The binder covered a surface of FwdE, a ferredoxin-type protein from Methanocaldococcus jannaschii, that was made mostly of loops. A cysteine-rich loop formed much of the site, along with a few strand residues, a turn bearing a phenylalanine and a separate loop bearing a proline. The binder was a helical miniprotein of 90 residues. All structures here were computed, and each shift in binding was a prediction that no measurement confirmed.

Target sequence: MPEHILSGIKAIVAMKLRRKGLLQKEIAKIIKSDRSIVSHYLSGRYPKEKILNVAKIIEEMPPQYGAKFIHSLTDNKELAKNLIKELYGIKLFWDENSCIACGSCLGCAALTLDNFTVGIDEDTCHLCASCIFRCPTNSLKFIKEE

Starting binder: SVKKAFKVLKRMLKFVKKGRGNGEMAINIVNQLEKYYEKYPKEMKKHKKDAKETLKDVEEYRDAMIKQGAPPELIDRMEKILIDILASHN

Co-folded model of the target and the binder:
Amino acid sequence: MPEHILSGIKAIVAMKLRRKGLLQKEIAKIIKSDRSIVSHYLSGRYPKEKILNVAKIIEEMPPQYGAKFIHSLTDNKELAKNLIKELYGIKLFWDENSCIACGSCLGCAALTLDNFTVGIDEDTCHLCASCIFRCPTNSLKFIKEE
Amino acid sequence: SVKKAFKVLKRMLKFVKKGRGNGEMAINIVNQLEKYYEKYPKEMKKHKKDAKETLKDVEEYRDAMIKQGAPPELIDRMEKILIDILASHN
């Protein structure tokens, strides 16, 4: 069941990447699928319409909920990160103007707190949204990436 | 910057006023304040107006912080730094 829904998300992301002009081998690398499976996604015949409709509902979710759900579908954190980035076009943002430096977001290897400043290591961050939910002042959020 | 530190303290005290604080938040903030003061004492001592305003707020919200789980000795540690800034002669 998680693999069926994951296929739906991969299919949507594959179609988005194709519209951006990426080659099937480049798409395969990003969604961590065989090139032949990418071809099936792009044909529009795979996965079944019911599964694709569930994935479209996930795409319409607020990104912090969608990201948490996508991480529940796979143990591959880099895959989840790639899918989240392409599905929502977002990055993790720290709003220094609302932060109270409480440290509730710590417990993630990507985040540091020093001199009243939260640092984000984007390479280590997998966009799991846990820090967003832990922040009592909503100072961590997903924002659109330019 | 020292000005940013006082802005964060002011926001934290507003959060306490709204009844949304907890003792763990206060521990982290006080630890950072002490660390920052140890590292930049001369710079912090230049901001007596901010220290006076912050100390006034800390005294006003002391009971609220205690009700929200902050140990009284933690509040005393924060006050000690602010008083030390005010007592300095730079």
């Amino acid at each position: 069941m998680p693999e069926h829904i994951l296929s739906g998300i991969k299919a949507i992301v594959a179609m988005k990447l194709r519209r951006k002009g990426l080659l099937q081998k480049e798409i395969a690398k990003i969604i961590k699928s065989d090139r032949s499976i990418v071809s099936h996604y792009l044909s529009g015949r795979y996965p079944k319409e019911k599964i694709l409709n569930v994935a479209k509902i996930i795409e319409e979710m607020p990104p912090q909920y969608g990201a948490k759900f996508i991480h529940s579908l796979t143990d591959n954190k880099e895959l989840a990160k790639n899918l989240i980035k392409e599905l929502y076009g977002i990055k993790l943002f720290w709003d220094e103007n609302s932060c109270i430096a409480c440290g509730s977001c710590l417990g993630c290897a990507a985040l540091t707190l020093d001199n009243f400043t939260v640092g984000i290591d984007e390479d280590t961050c997998h966009l799991c949204a846990s820090c967003i939910f832990r922040c009592p002042t909503n100072s961590l959020k997903f924002i659109k990436e330019e | 910057s020292v000005k940013k530190a006082f802005k964060v303290l002011k926001r934290m005290l507003k959060f306490v006023k709204k009844g949304r604080g907890n003792g763990e938040m206060a521990i982290n903030i006080v630890n950072q304040l002490e660390k920052y003061y140890e590292k930049y004492p001369k710079e912090m001592k230049k901001h007596k107006k901010d220290a006076k305003e912050t100390l006034k707020d800390v005294e006003e919200y002391r009971d609220a912080m205690i009700k929200q789980g902050a140990p009284p000795e933690l509040i005393d540690r924060m006050e000690k730094i602010l008083i030390d800034i005010l007592a300095s002669h730079n």

On the binder's first helix, Lys4 formed a salt bridge with target Glu96, and Arg11 hydrogen-bonded to the backbone of target Glu96, Asn97 and Cys99. Ala5, Val8 and Phe15 of that helix together covered target Phe116, Ile100, Pro136 and Thr137. From the following loop, Arg20 reached the backbone of target Pro136. On the second helix, Met25 lay against target Cys102 and Pro136, Asn28 and Gln32 bonded to the target backbone, and Tyr36 rested on target Asn115 and Phe116. This design was the first template, meaning the best design so far, on which each new swap was made.

The first step put leucine in place of Gln32, and predicted affinity fell. Both side chains lay against target Leu113 and Phe116, but leucine could not make the glutamine's hydrogen bond to the backbone of target Ala101. Nearby binder residues gained some packing, apparently too little to pay for that bond, and the swap was dropped.

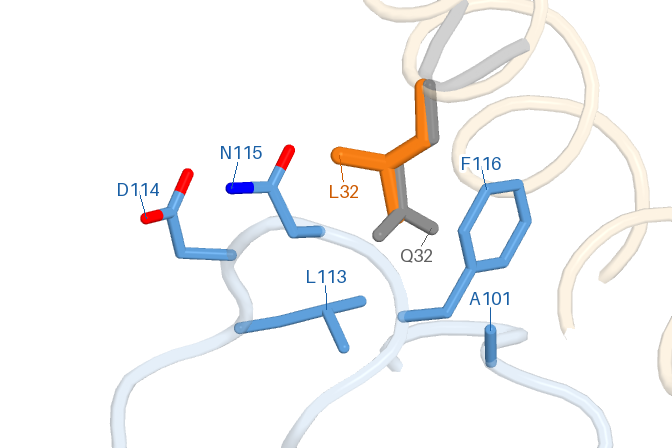
Leucine in place of Gln32, with the old side chain gray, the new one orange, and target Ala101, Leu113, Asp114, Asn115 and Phe116 blue. In every panel, a dashed line is a polar contact in that particular model; the text goes by what most predictions agree on, which may be fewer bonds.

Glutamate in place of Gln32 left predicted affinity about level. It kept the packing and exchanged the bond to target Ala101 for backbone bonds at target Asn115 and Phe116. It also brought a negative charge close to target Asp114, which may have offset any benefit. The template kept its glutamine.

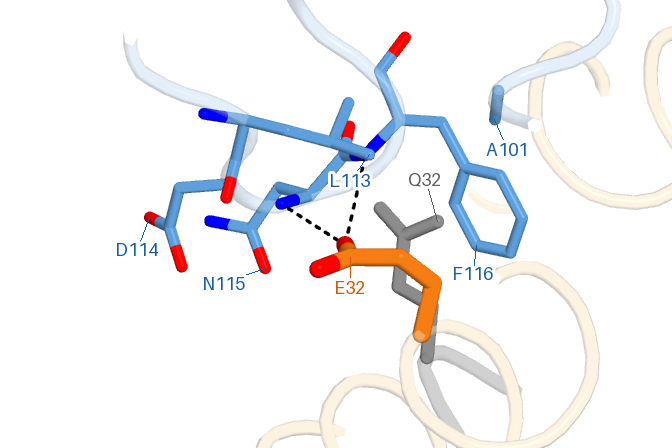
Glutamate in place of Gln32, beside target Ala101, Leu113, Asp114, Asn115 and Phe116.

With tyrosine in place of Val8, the design was far less likely to bind, by the model. The valine had sat against target Ile100 and Phe116, whereas the variant could not be placed reliably on the target. A large aromatic ring probably had no room where the first helix came so close.

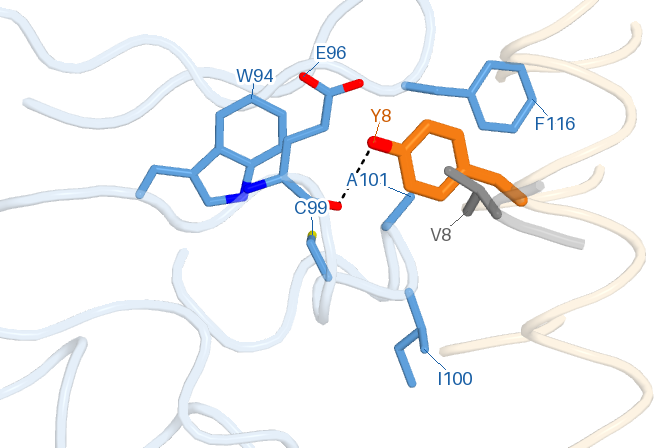
Tyrosine in place of Val8, among target Trp94, Glu96, Cys99, Ile100, Ala101 and Phe116.

Isoleucine in place of Met12, a turn further along the first helix, made a poorer predicted binder. Either residue only grazed target Ile100. Binder Met25 picked up a contact with that same residue and binder Arg11 lost one with target Ser98, but these small shifts did not clearly explain the decline.

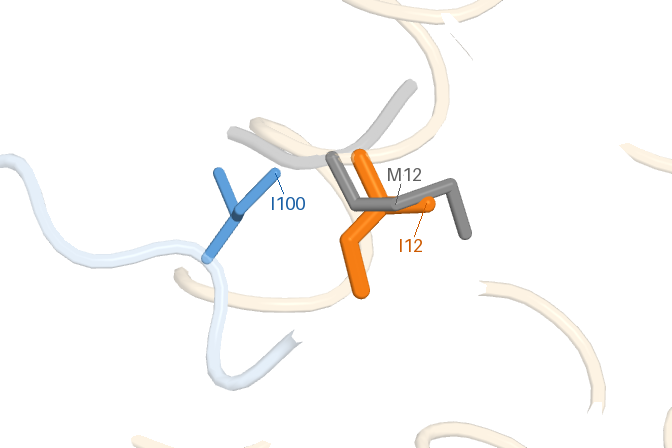
Isoleucine in place of Met12, near target Ile100.

The next step paired isoleucine in place of Arg20 with serine in place of Tyr36, and predicted affinity fell. No dependable arrangement of the complex emerged. Isoleucine's side chain could not have supplied the arginine's bond to target Pro136, and serine offered little surface for target Asn115 and Phe116, so either loss might have been responsible.

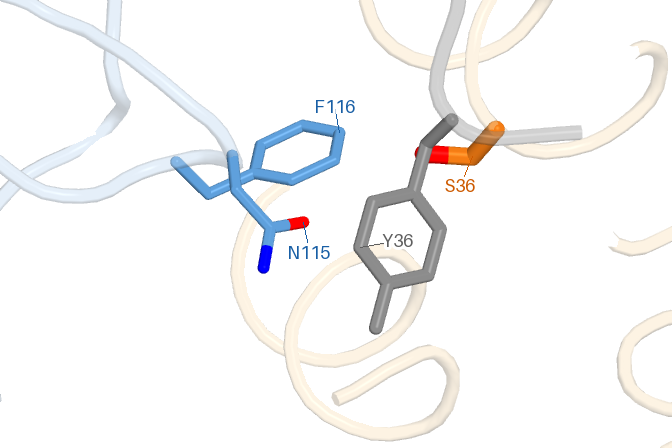
Serine in place of Tyr36, beside target Asn115 and Phe116.

Arginine in place of Lys4, near the start of the first helix, made a better predicted binder. The lysine had offered just a salt bridge to target Glu96. Arginine kept it, lay along target Trp94 and Glu96, and hydrogen-bonded to the backbone of target Glu96 and Phe116. Its flat guanidinium group can donate hydrogen bonds in several directions, which likely suited this exposed backbone. The Arg4 design became the template.

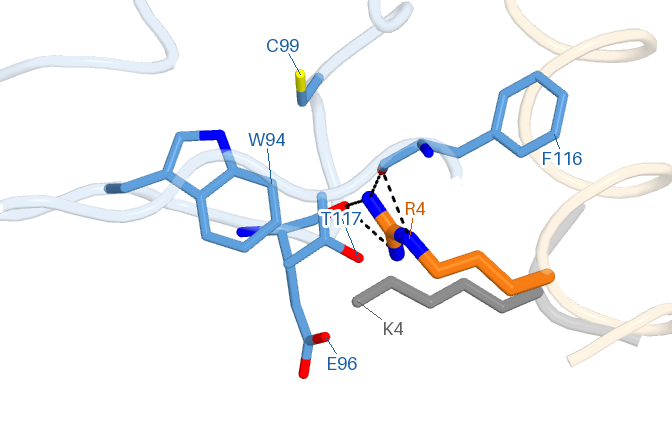
Arginine in place of Lys4, with target Trp94, Glu96, Cys99, Phe116 and Thr117.

When tryptophan in place of Gln32 was combined with leucine in place of Tyr36, predicted affinity fell steeply. In the template, Gln32 bonded to the backbone of both Ala101 and Phe116 on the target, while Tyr36 covered target Asn115 and Phe116. The variant had no trustworthy binding mode. A bulky indole in the glutamine's spot was a plausible cause, though this step could not separate the swaps, and neither was kept.

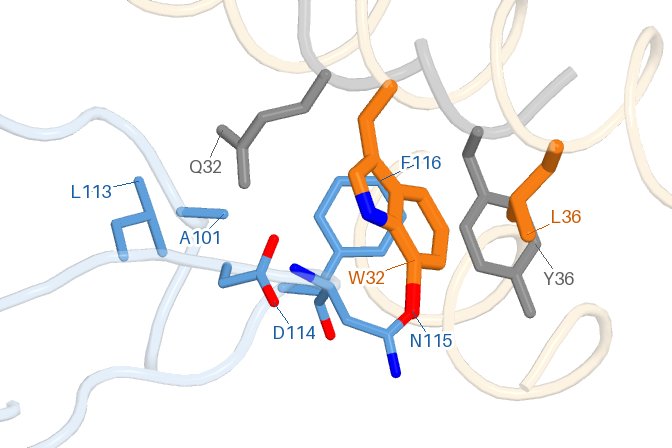
Tryptophan in place of Gln32 and leucine in place of Tyr36, with target Ala101, Leu113, Asp114, Asn115 and Phe116.

Phenylalanine in place of Met12 made the design more likely to bind, by the model. Like the methionine, the ring hardly reached target Ile100, and the only new contact was between binder Ile29 and target Ala101. The contacts therefore explained little. Perhaps the ring settled the binder's helices in a way that the branched isoleucine had not. Phe12 joined Arg4 in the template.

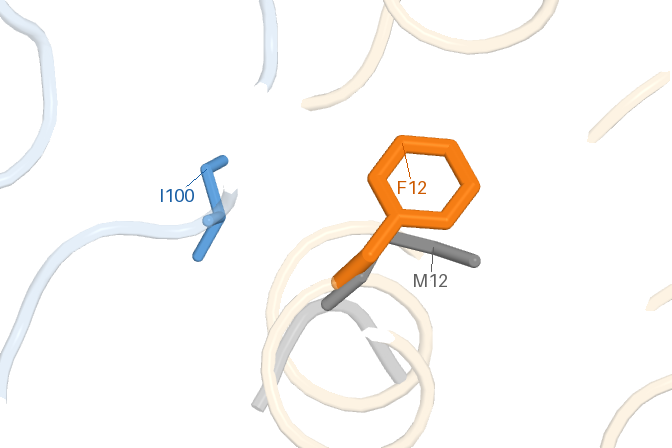
Phenylalanine in place of Met12, near target Ile100.

Tyrosine in place of Gln32 gave a far poorer predicted binder. The ring still met target Leu113 and Phe116, but the backbone bonds to target Ala101 and Phe116 were gone. Binder Phe12 and Leu33 gained contacts, and binder Ile29 moved from target Ala101 to Cys102. As with leucine, added packing seemed no substitute for hydrogen bonds, and the ring's bulk may have deepened the loss.

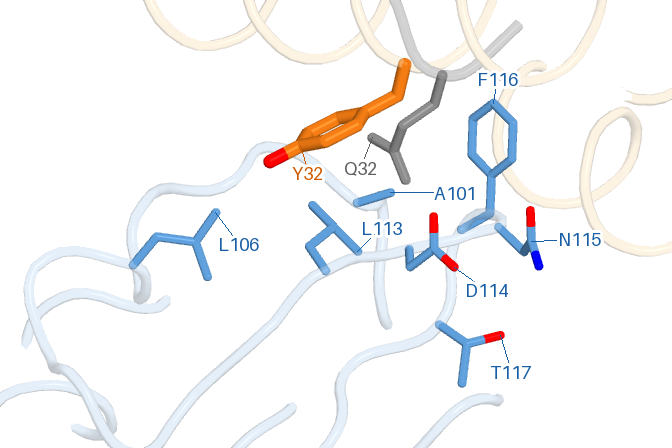
Tyrosine in place of Gln32, among target Ala101, Leu106, Leu113, Asp114, Asn115, Phe116 and Thr117.

Isoleucine in place of Val8 came together with methionine in place of Gln32, and predicted affinity fell. The isoleucine retained the valine's contacts with target Ile100, Ala101 and Phe116, while methionine kept the glutamine's packing without its hydrogen bonds. Binder Arg4 also shifted, gaining a bond to target Thr117 but losing its packing against target Trp94 and Glu96 and its bond to the Glu96 backbone. The result fitted a need for polarity at position 32, although the larger residue at position 8 could have contributed.

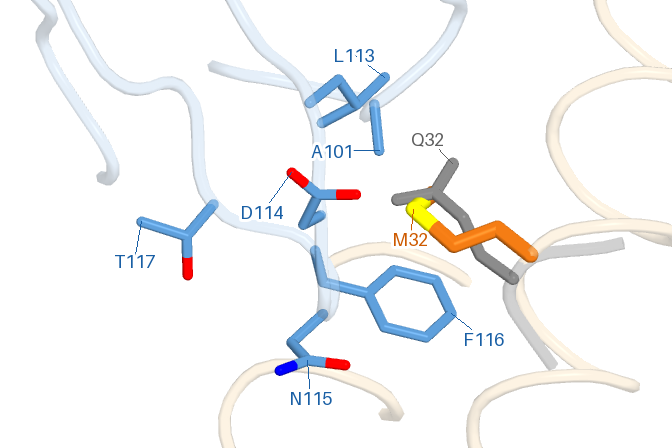
Methionine in place of Gln32, beside target Ala101, Leu113, Asp114, Asn115, Phe116 and Thr117.

With lysine in place of Arg4 and alanine in place of Phe15, the design was much less likely to bind, by the model. Its position on the target was too uncertain to read contacts from. One swap undid an earlier gain, and the other removed the ring that had covered target Ile100, Pro136 and Thr137. The first helix probably lost its grip at both ends, but the cost of the alanine alone remained unknown.

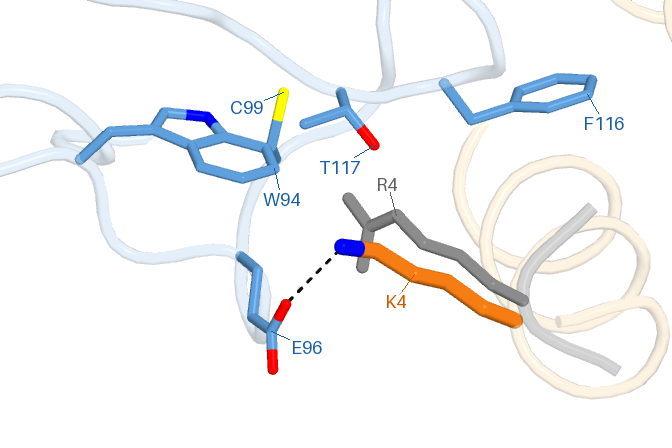
Lysine in place of Arg4, with target Trp94, Glu96, Cys99, Phe116 and Thr117.

Isoleucine in place of Leu9 was then paired with leucine in place of Tyr36, and predicted affinity rose. Leu9 had made no consistent contact, whereas isoleucine reached target Phe116 from the first helix. Leu36 only brushed target Asn115 and Phe116, where the tyrosine had rested, and binder Phe12 now packed against target Ile100. A better hydrophobic fit around target Phe116 and Ile100 was a reasonable inference, though neither swap could be credited alone. Both entered the template. Since leucine was acceptable at position 36 here, tryptophan looked the likelier culprit in the earlier pair.

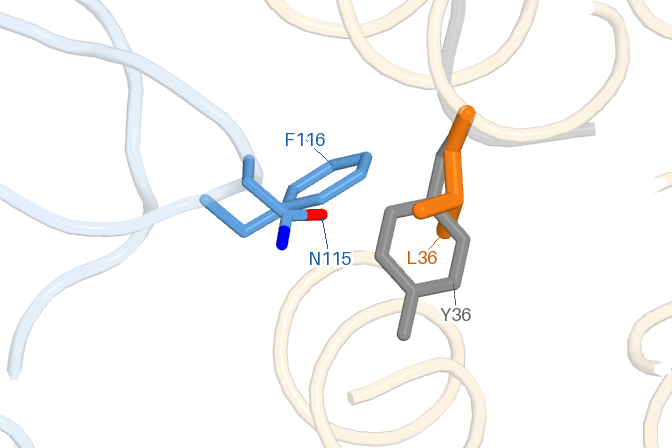
Leucine in place of Tyr36, beside target Asn115 and Phe116.

Glutamate in place of Tyr40 made no appreciable difference to predicted binding. This position lay in a binder loop, and neither residue had lasting contact with the target, which probably explained why so great a change in chemistry was tolerated. The template stayed as it was.

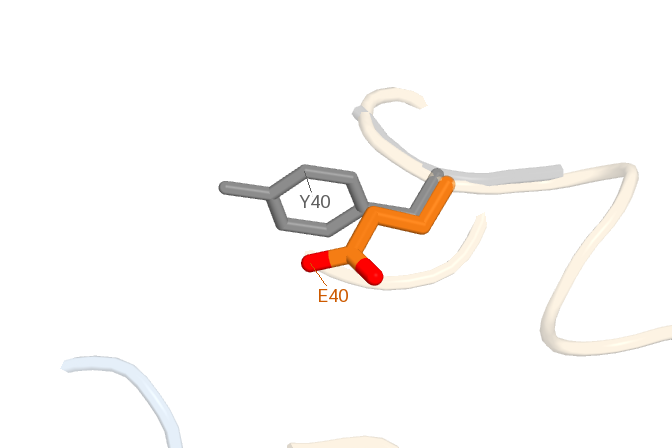
Glutamate in place of Tyr40, with no target residue near enough to be drawn.

Tryptophan in place of Met25, on the second helix, produced a poorer predicted binder. It kept the methionine's contacts with target Cys102 and Pro136, reached target Ile100 and hydrogen-bonded to target Ser104. However, binder Phe12 and Phe15 both lost target Ile100, and Phe15 also lost target Pro136. The indole seemed to win its contacts by displacing neighbours that had served better, and methionine was retained.

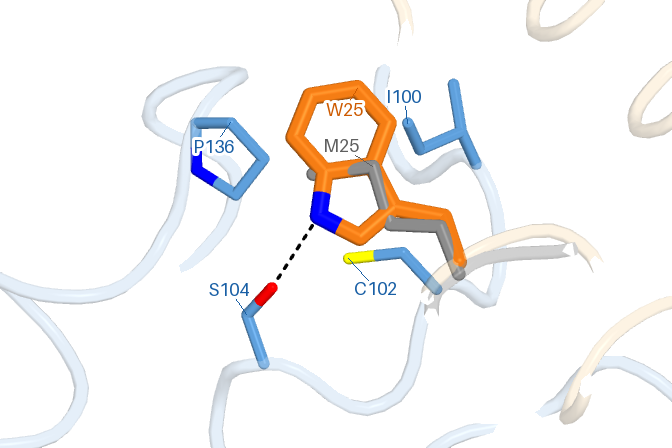
Tryptophan in place of Met25, among target Ile100, Cys102, Ser104 and Pro136.

With tyrosine in place of Phe6 and lysine in place of Asp63, predicted affinity held roughly steady. These positions, on the first and fourth helices, did not engage the target in any sustained way before or after. Binder Leu36 gained packing against target Phe116, to no evident benefit, and the swaps were not carried forward.

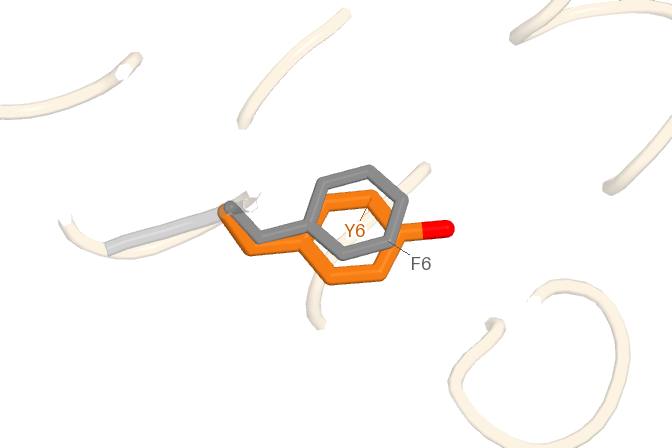
Tyrosine in place of Phe6, with no target residue close enough to appear.

Alanine in place of Arg11, together with valine in place of Met25, sent predicted affinity sharply down. Arg11 had bonded to the backbone of target Glu96, Asn97 and Cys99 while lying across target Asn97, Ser98 and Ile100, and Met25 had covered target Cys102 and Pro136. The variant found no convincing seat on the target. Losing the arginine's network was an obvious suspect, but the shorter valine may have shared the blame.

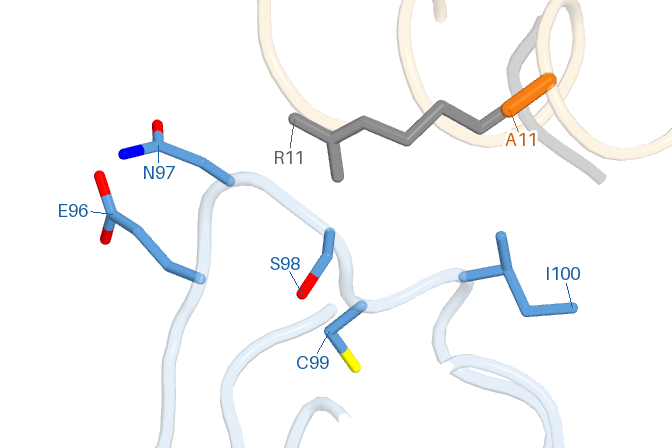
Alanine in place of Arg11, beside target Glu96, Asn97, Ser98, Cys99 and Ile100.

Phenylalanine in place of Met78 left the design about as likely to bind, by the model. Neither side chain made regular contact with the target from this spot on the fifth helix. Binder Arg4 and Phe12 lost some packing without a clear penalty, a reminder not to read too much into individual contacts. The swap was not adopted.

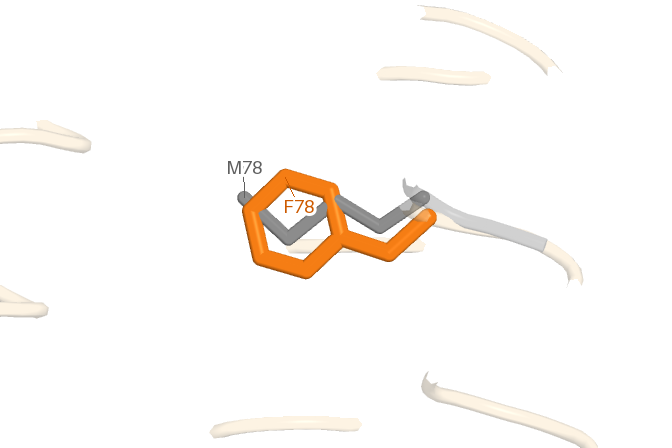
Phenylalanine in place of Met78, with no target residue within drawing range.

Tryptophan in place of Ile9 made a much poorer predicted binder. The isoleucine had touched target Phe116, but tryptophan found no stable partner on the target. Binder Val8 and Ile29 lost target Ala101, and binder Phe12 lost target Ile100. New contacts from binder Ser1 to target Asn115 and from binder Arg4 to target Phe116 did not compensate. The large ring probably disturbed how the two helices sat on the cysteine-rich loop.

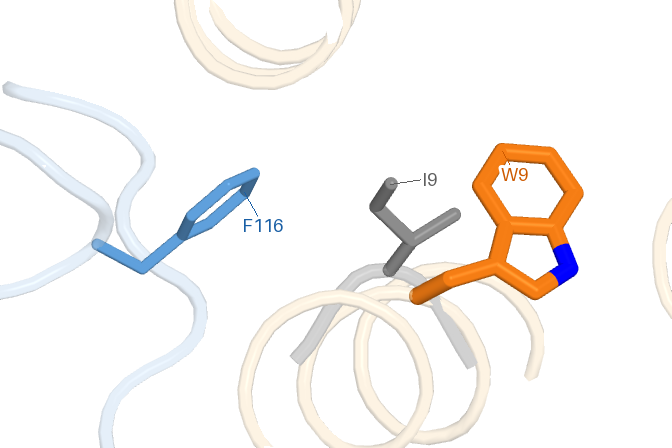
Tryptophan in place of Ile9, near target Phe116.

The best design overall carried arginine in place of Lys4, isoleucine in place of Leu9, phenylalanine in place of Met12 and leucine in place of Tyr36. It was a far better predicted binder than the starting design. Its interface was modelled with confidence and also included a salt bridge from binder Lys35 to target Asp114.

Final binder: SVKRAFKVIKRFLKFVKKGRGNGEMAINIVNQLEKLYEKYPKEMKKHKKDAKETLKDVEEYRDAMIKQGAPPELIDRMEKILIDILASHN

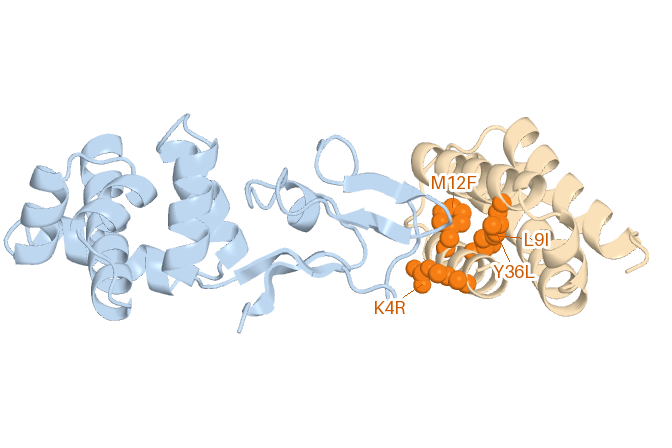
The whole final complex, with the target pale blue, the binder pale orange and the side chains that differ from the start as orange spheres.

On this target, the predictions favored polar side chains that could hydrogen-bond to exposed loop backbone. Arginine did better than lysine at binder position 4, beside target Glu96. Position 32 called for glutamine, with glutamate about equal on the starting design, and every variant with a hydrophobic or aromatic residue there fared worse. Binder Arg11, Arg20 and Asn28 also bonded to backbone and looked worth preserving, although the arginines were changed only in pairs of swaps and Asn28 was never varied.

Between these anchors, the predictions favored closely fitted hydrophobic residues over target Ile100, Ala101, Phe116 and Pro136. In the binder, that meant a small valine at position 8, phenylalanine at 12 and 15, methionine at 25, and isoleucine at 9 in company with leucine at 36. They argued against large aromatic rings at positions 8, 9, 25 and 32, even where a ring added contacts of its own, and they showed little to gain from the swaps tried away from the interface.